Designing a helical minibinder against a DUF7574 domain-containing protein

A tryptophan on a loop, next to an arginine and between two aspartates, is the landmark of this site on a DUF7574 domain-containing protein. Nearby lie serine-rich strands, tyrosines and two cysteines.

Target: MAAFTKYDHSTGSYKAVPGTEDFIEVDVADTGGYSWSAFGVYFSPSARRYFWLSDSGCSCYSYGEYVASIEDFENGSREDALRAAKAEVTVPTKEDRWGDYFTQDQRDRILAAIRNFDEAAAAKEATK

Starting binder, 83 residues: MSEAKRYLTREFEKEFAEALARFLEKHRGDITEEIIEAFGKGFAARFLRLSLKKGVSERDIREVLEALVDRKEEDLLREYLGQ

In silico complex, binder last:
């Protein structure tokens, strides 16, 4: 388990986001580079819910920089997280000048990661 | 120019100025053509995404981006790389 962290311009350092202390990373798709898109999915054993965050930007922004608390994440069931990943982790069929494109491998991997995530193992970890 | 596009142009200029300040601070004089072009693309992609969430017409947003992004990139190339 590890809290979601974000870059904080006021201190020049990474800070933990309140309420995310029990997050378990399911998968993160990240195009990388100076122009980037990212989609991360996490599971909270205490809430028994998936949380996810879609973000994009130039090299002047960091993934999740605008997030103040767990309430800024979308959340739901495994099926809700699958639906979100299918909608957000897209592989282009048409050129889009300002689209940020994931690879088919990234899409396949994150969908499989959500589909196969072992909630029971996560729940056992949370009780330790 | 429509009222929607005038609004979007004002928002673009305001947000571009804020993003540019962050960009300049982060790169601290190690500015290259590749980095300027990536900045333009990343800013535009983010502006499109955030404007869509506000319910603005995608066509209007893309028209504003088409009108402004290349010009802003050219200005930066000229200012920081002498081009």
């Amino acid at each position: 388990m590890a809290a979601f962290t974000k870059y904080d311009h006021s201190t020049g350092s990474y800070k933990a986001v309140p309420g995310t202390e029990d997050f378990i990373e399911v998968d993160v798709a990240d195009t990388g580079g100076y122009s980037w898109s990212a989609f991360g999915v996490y599971f909270s054993p205490s809430a028994r819910r998936y949380f996810w965050l879609s973000d994009s930007g130039c090299s002047c922004y960091s993934y999740g920089e605008y997030v103040a608390s767990i309430e800024d994440f979308e959340n739901g069931s495994r099926e809700d997280a699958l639906r979100a990943a299918k909608a957000e982790v897209t592989v282009p069929t048409k050129e889009d000048r300002w689209g940020d494109y994931f690879t088919q491998d990234q899409r396949d991997r994150i969908l499989a990661a959500i589909r196969n995530f072992d909630e029971a193992a996560a729940a056992k970890e949370a009780t330790k | 120019m429509s009222e929607a596009k005038r609004y979007l142009t004002r928002e673009f200029e305001k947000e571009f100025a804020e993003a540019l300040a962050r960009f300049l601070e982060k790169h601290r004089g190690d500015i290259t053509e590749e980095i300027i072009e990536a900045f333009g693309k990343g800013f535009a992609a983010r502006f499109l995404r955030l404007s869509l969430k506000k319910g603005v017409s995608e066509r209007d947003i893309r028209e504003v981006l088409e009108a402004l992004v290349d010009r802003k990139e050219e200005d930066l190339l000229r200012e920081y790389l002498g081009q």

All structures and binding changes here are a model's predictions, not laboratory observations. Each mutant alters the working design, the best binder so far, and is compared with it.

The first mutant combines A45M and R49K in binder helix 2, where Ala45 grazes target Ser56 and Trp98, and Arg49 grazes target Ser54, Asp55 and Ser56. Would these mutations make the binder better?

Result: Probably, yes, and by a large margin, so both enter the working design. Met45 rests against target Ser56 and Trp98. Lys49 hydrogen-bonds to target Ser54, Ser56 and the Asp55 backbone, and forms a salt bridge with Asp100. Binder Leu50 and Lys53 now reach target Tyr66, although binder Gly42 loses its backbone hydrogen bond to target Ser35. Methionine plausibly fills a gap while lysine suits a polar niche, but the credit cannot be divided.

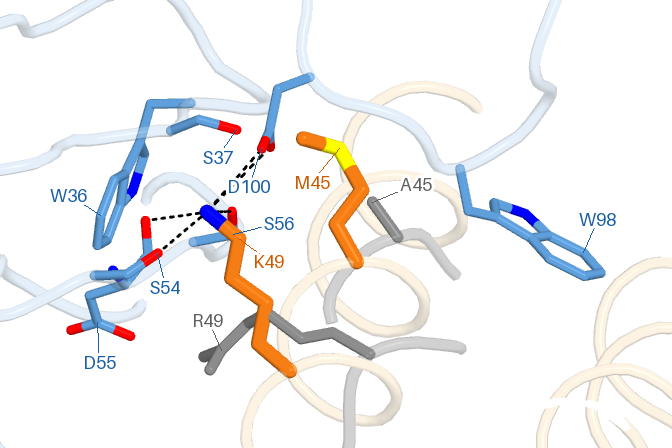
A45M and R49K near target Ser54, Asp55, Ser56, Trp98 and Asp100, with old side chains gray, new ones orange and target residues blue. Only one of the repeated predictions is pictured each time, with dashes for its possible hydrogen bonds; the text goes by what most predictions agree on, which may be fewer bonds.

M1P changes the binder's first residue and L24V changes helix 1. Neither old residue has a lasting target contact. Which direction does binding move?

Result: Sharply downward in the prediction, with no reliable placement of the binder. Interface contacts do not explain this.

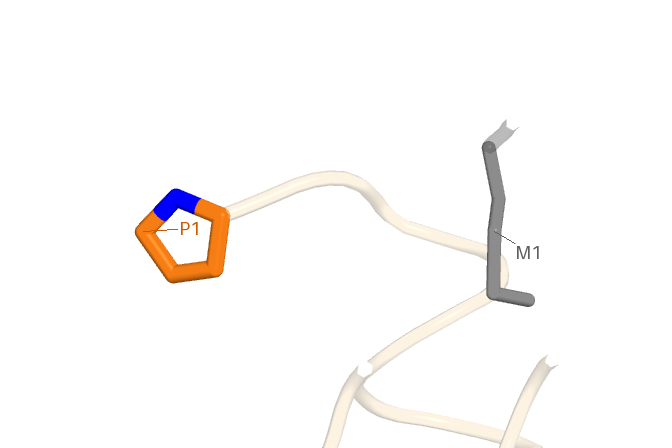
M1P, laid onto the earlier design's pose, with no target residue close enough to draw.

K49R replaces the lysine linked to target Ser54, Asp55, Ser56 and Asp100, while I61V shortens a helix 3 residue without steady target contact. Would this mutant be preferred over the working design?

Result: No, the working design is predicted to bind far better. Binder Arg49 keeps a hydrogen bond to target Ser56 but loses those to Ser54 and Asp55, and pairs with Glu88 instead of Asp100. Its broad tip may fit less well, though I61V could contribute.

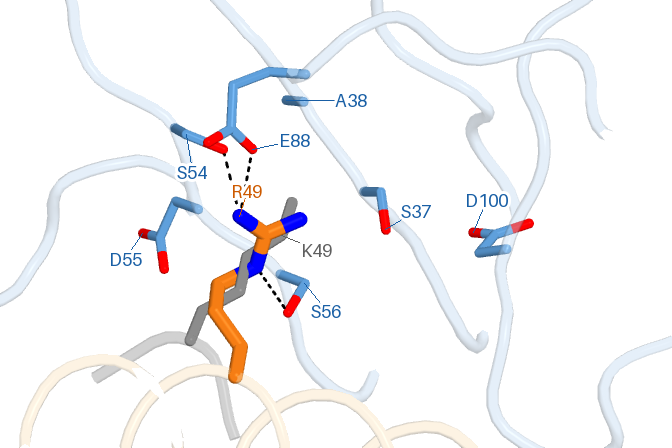
K49R near target Ser54, Asp55, Ser56, Glu88 and Asp100.

R46G and K49Q both change helix 2. Binder Arg46 forms a salt bridge with target Asp55, hydrogen-bonds to the Ser56 backbone and lies against Gly57 and Tyr61, while binder Lys49 holds its polar network. Is the binder worse afterward?

Result: Yes, its predicted binding is far worse, and no dependable complex emerges. Losing both positive charges beside target aspartates is a likely cause.

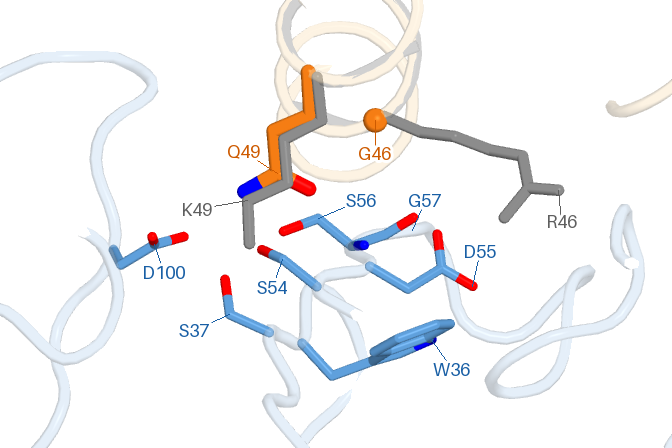
R46G and K49Q, laid onto the earlier design's pose, near target Asp55, Ser56 and Asp100.

Now take R46G alone, changing the arginine paired with target Asp55 and retaining binder Lys49. Would it make the binder better?

Result: Probably not; it looks far worse, again without a trustworthy pose. Glycine offers no side chain and can destabilize a helix. Since R46G suffices for a large drop, the previous mutant says little about K49Q.

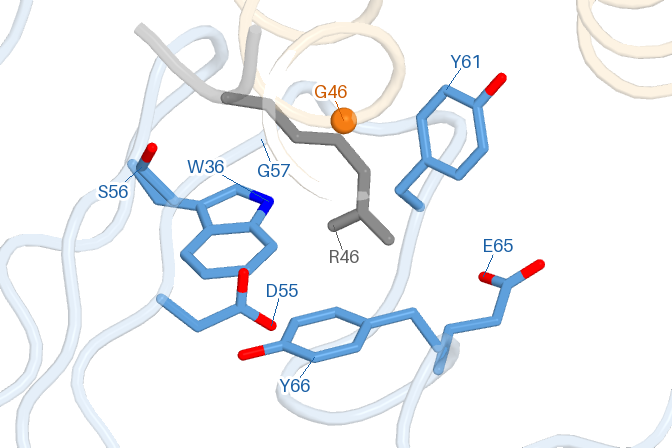
R46G near target Asp55, Ser56, Gly57 and Tyr61.

F39W enlarges the helix 2 ring that rests against target Cys58 and Cys60. Which direction does binding move?

Result: Steeply downward, the model predicts. Binder Trp39 still meets both cysteines, and binder Lys41 gains target Tyr101, so the contacts do not account for the drop. The larger ring may be hard to accommodate.

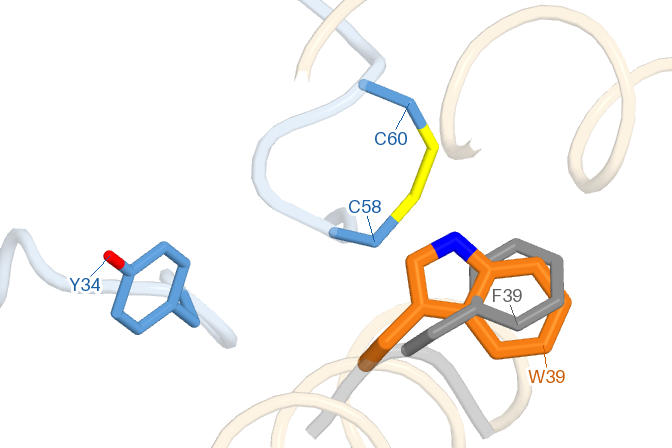
F39W near target Tyr34, Cys58 and Cys60.

L48F and L65F change two binder leucines around target Trp98: Leu48 of helix 2 brushes it, and Leu65 of helix 3 sits against it. Would this mutant be preferred?

Result: No, the working design is expected to bind much better. Both phenylalanines touch target Trp98, but binder Val69 shifts from it to target Arg97. The salt bridge from binder Glu66 to Arg97 disappears, as does the hydrogen bond from binder Lys53 to target Tyr66. Despite some new contacts, the added bulk may crowd the neighbors.

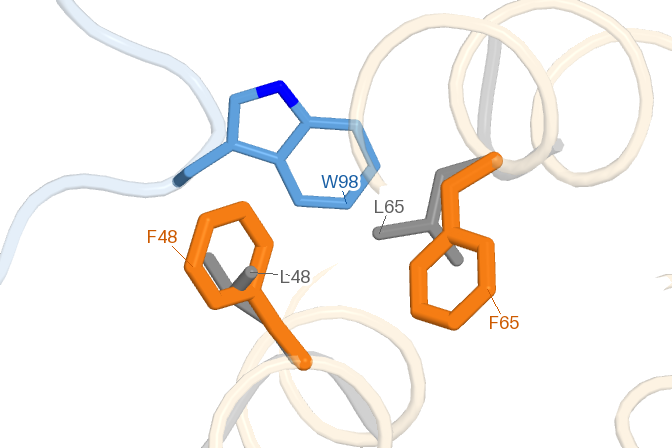
L48F and L65F beside target Trp98.

E18M in helix 1 and F43L in helix 2 replace residues that only skim target Tyr61 and Cys58, respectively. Is the binder worse afterward?

Result: Yes, far worse by prediction, with no settled binding position. Such light contacts explain little; binder Phe43 might support the fold.

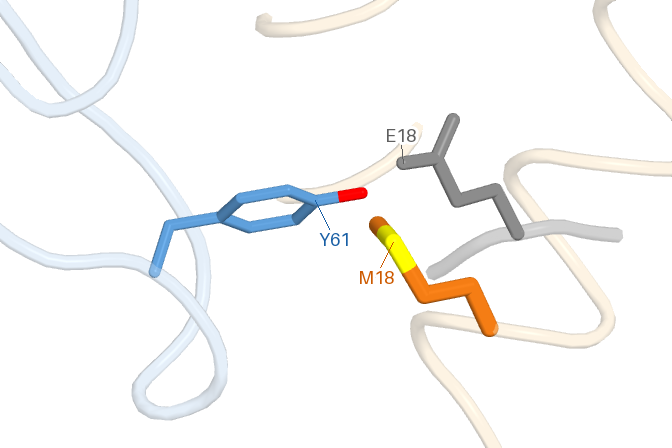
E18M near target Tyr61.

A44V enlarges a helix 2 alanine that lies against target Trp98. Would it make the binder better?

Result: Probably not; it looks much worse, and the model cannot place it reliably. Valine branches close to the backbone, which may crowd the tryptophan or strain the helix.

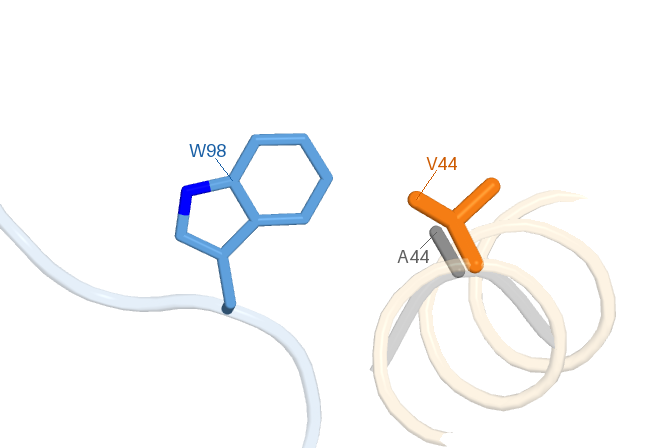
A44V beside target Trp98.

K49V and L50I alter helix 2 neighbors: the lysine paired with target Asp100 and the leucine touching target Tyr66. Which direction does binding move?

Result: Far downward in the model, leaving the pose uncertain. Valine cannot make lysine's polar bonds, and both new residues are less suited to helices, so either could be responsible.

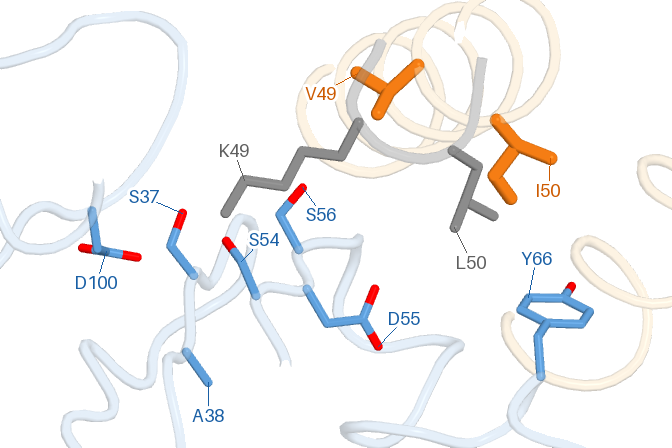
K49V and L50I near target Ser54, Ser56, Tyr66 and Asp100.

H27Y changes a helix 1 histidine lightly touching target Tyr34 and Ser59. E66V changes a helix 3 glutamate that pairs with target Arg97 and flanks Trp98. Would this mutant be preferred?

Result: No, predicted binding strongly favors the working design, and the mutant finds no convincing pose. Losing the charge opposite target Arg97 is a plausible cause, but H27Y may share the blame.

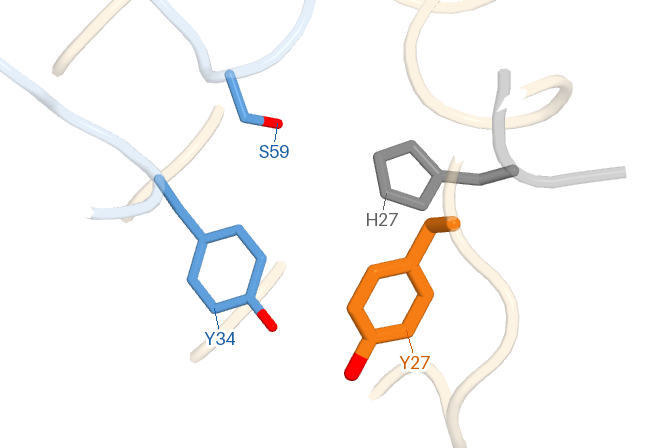
H27Y near target Tyr34 and Ser59.

K49R again replaces the lysine paired with target Asp100, now alongside S51G at a helix 2 position without steady target contact. Is the binder worse afterward?

Result: Yes, its computed binding is far worse. Binder Arg49 touches target Asp55 and hydrogen-bonds to Ser56 but misses Asp100. Binder Leu50 and Lys53 release target Tyr66, which binder Arg46 picks up. Both K49R mutants thus point toward lysine, though neither isolates the mutation.

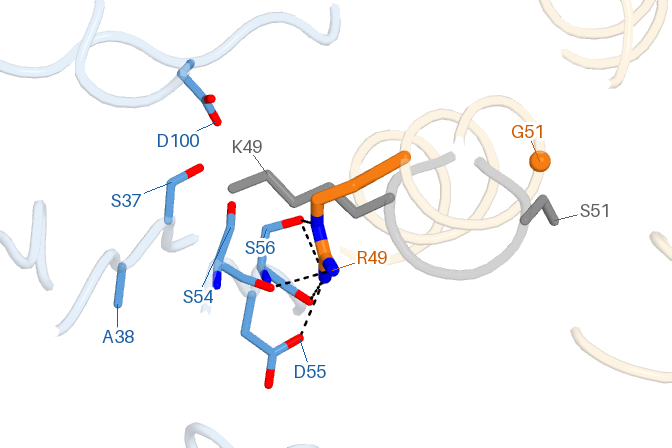
K49R and S51G near target Ser54, Asp55, Ser56 and Asp100.

K26I replaces a helix 1 lysine that touches target Ser59 and hydrogen-bonds to its backbone. Would it make the binder better?

Result: Probably, yes; predicted binding improves, and K26I joins the working design. Binder Ile26 settles against target Cys60, while binder Arg22 leaves target Tyr61 to touch Cys60 and hydrogen-bond to its backbone. Cysteine is fairly nonpolar, so covering it may be worth more than the lysine's hydrogen bond.

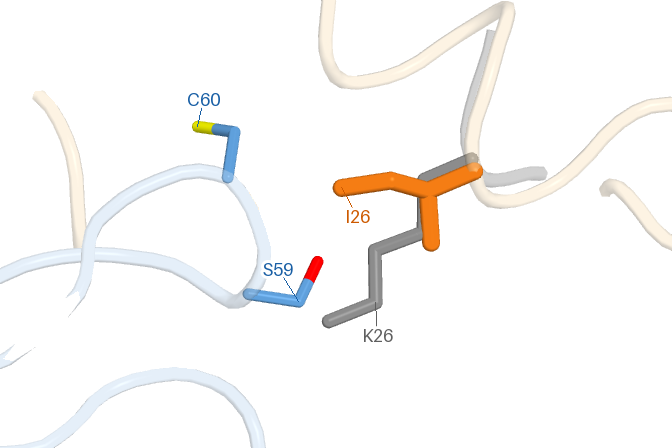
K26I near target Ser59 and Cys60.

A38G and K53R both lie in helix 2. Binder Ala38 touches target Tyr34, and binder Lys53 hydrogen-bonds to target Tyr66 and the Ser54 backbone. Which direction does binding move?

Result: Nowhere; predicted binding stays about flat, and the working design stands. Binder Gly38 only grazes target Tyr34, and binder Arg53 keeps the Ser54 bond but not the Tyr66 bond. Binder Glu34 gains contact with target Tyr34, perhaps offsetting some losses.

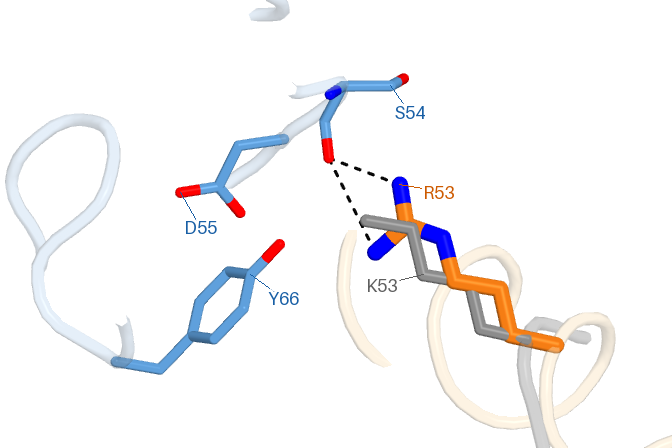
K53R near target Ser54, Asp55 and Tyr66.

E79Y changes a helix 3 glutamate with no lasting target contact. Would this mutant be preferred?

Result: No; neither is predicted to bind noticeably better, so E79Y is left out. The tyrosine also stays clear of the target, which probably explains the tie.

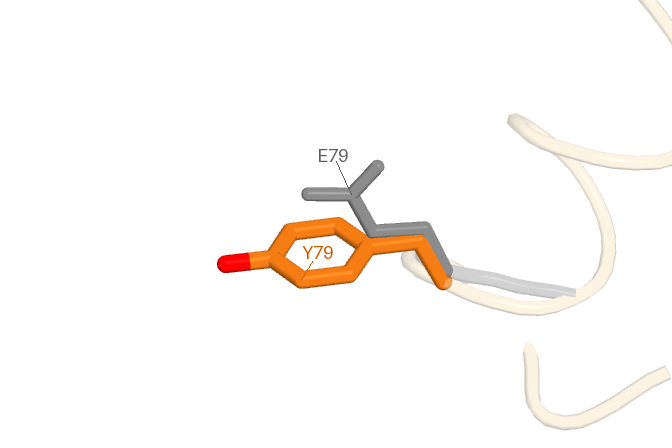
E79Y, with no target residue close enough to draw.

L48K replaces the helix 2 leucine that now leans against target Trp98. Is the binder worse afterward?

Result: No, it is expected to bind about the same, and the leucine stays. Binder Lys48 forms a salt bridge with target Asp96, but binder Arg62 loses its own to that residue, and binder Glu66 loses target Arg97. Gains and losses seem to cancel.

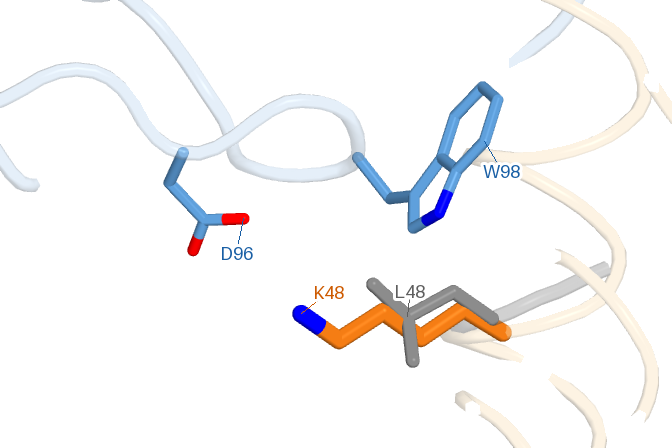
L48K near target Asp96 and Trp98.

G29D changes a binder loop residue without steady target contact, and K53R replaces the lysine bonded to target Ser54 and Tyr66. Would they make the binder better?

Result: Probably not; binding looks unchanged, and neither is kept. Binder Asp29 stays off the target, while binder Arg53 holds target Tyr66 and releases Ser54. Together, the K53R mutants suggest that this position accepts either positive residue.

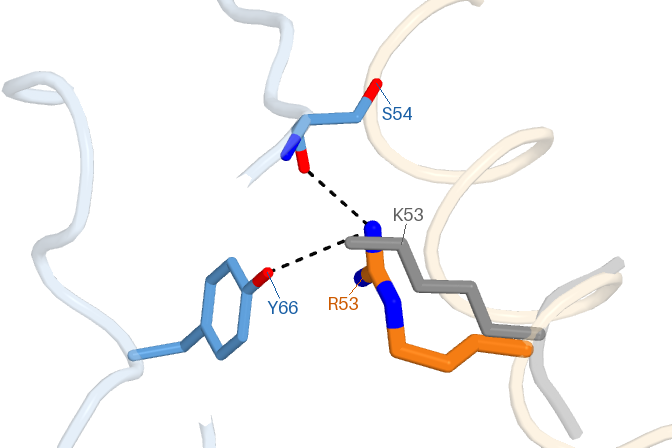
K53R near target Ser54 and Tyr66.

The best design overall carries K26I, A45M and R49K. It is predicted to bind far better than the start, with a confidently modelled interface.

Final binder: MSEAKRYLTREFEKEFAEALARFLEIHRGDITEEIIEAFGKGFAMRFLKLSLKKGVSERDIREVLEALVDRKEEDLLREYLGQ

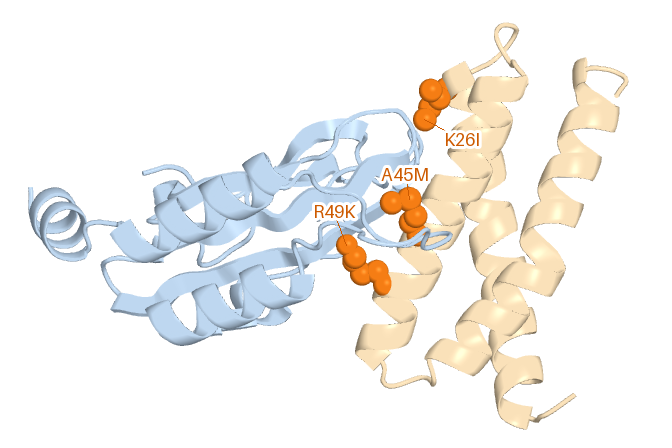
The final complex, with the target pale blue, the binder pale orange and the side chains that differ from the start as orange spheres.

What does this target want? Along its strands, the predictions favor positive side chains from binder helix 2: Arg46 against target Asp55, and Lys49 among target Ser54, Ser56 and Asp100. The evidence is most direct for Arg46, since position 49 never changes alone.

Around target Trp98, they favor a small binder Ala44 and the aliphatic Met45, Leu65 and Val69, with leucine or lysine at 48. At the rim, binder Arg62 complements target Asp96, and binder Glu66 and Asp70 complement target Arg97. At the target cysteines, the predictions favor nonpolar cover from binder Phe39 and Ile26, with binder Arg22 supplying polar bonds to target His9, Cys60 and Glu65.

They argue against glycine at binder position 46, valine at 44, tryptophan at 39 and phenylalanine at both 48 and 65. Even residues with little target contact deserve care, since changing them can cost much of the predicted binding.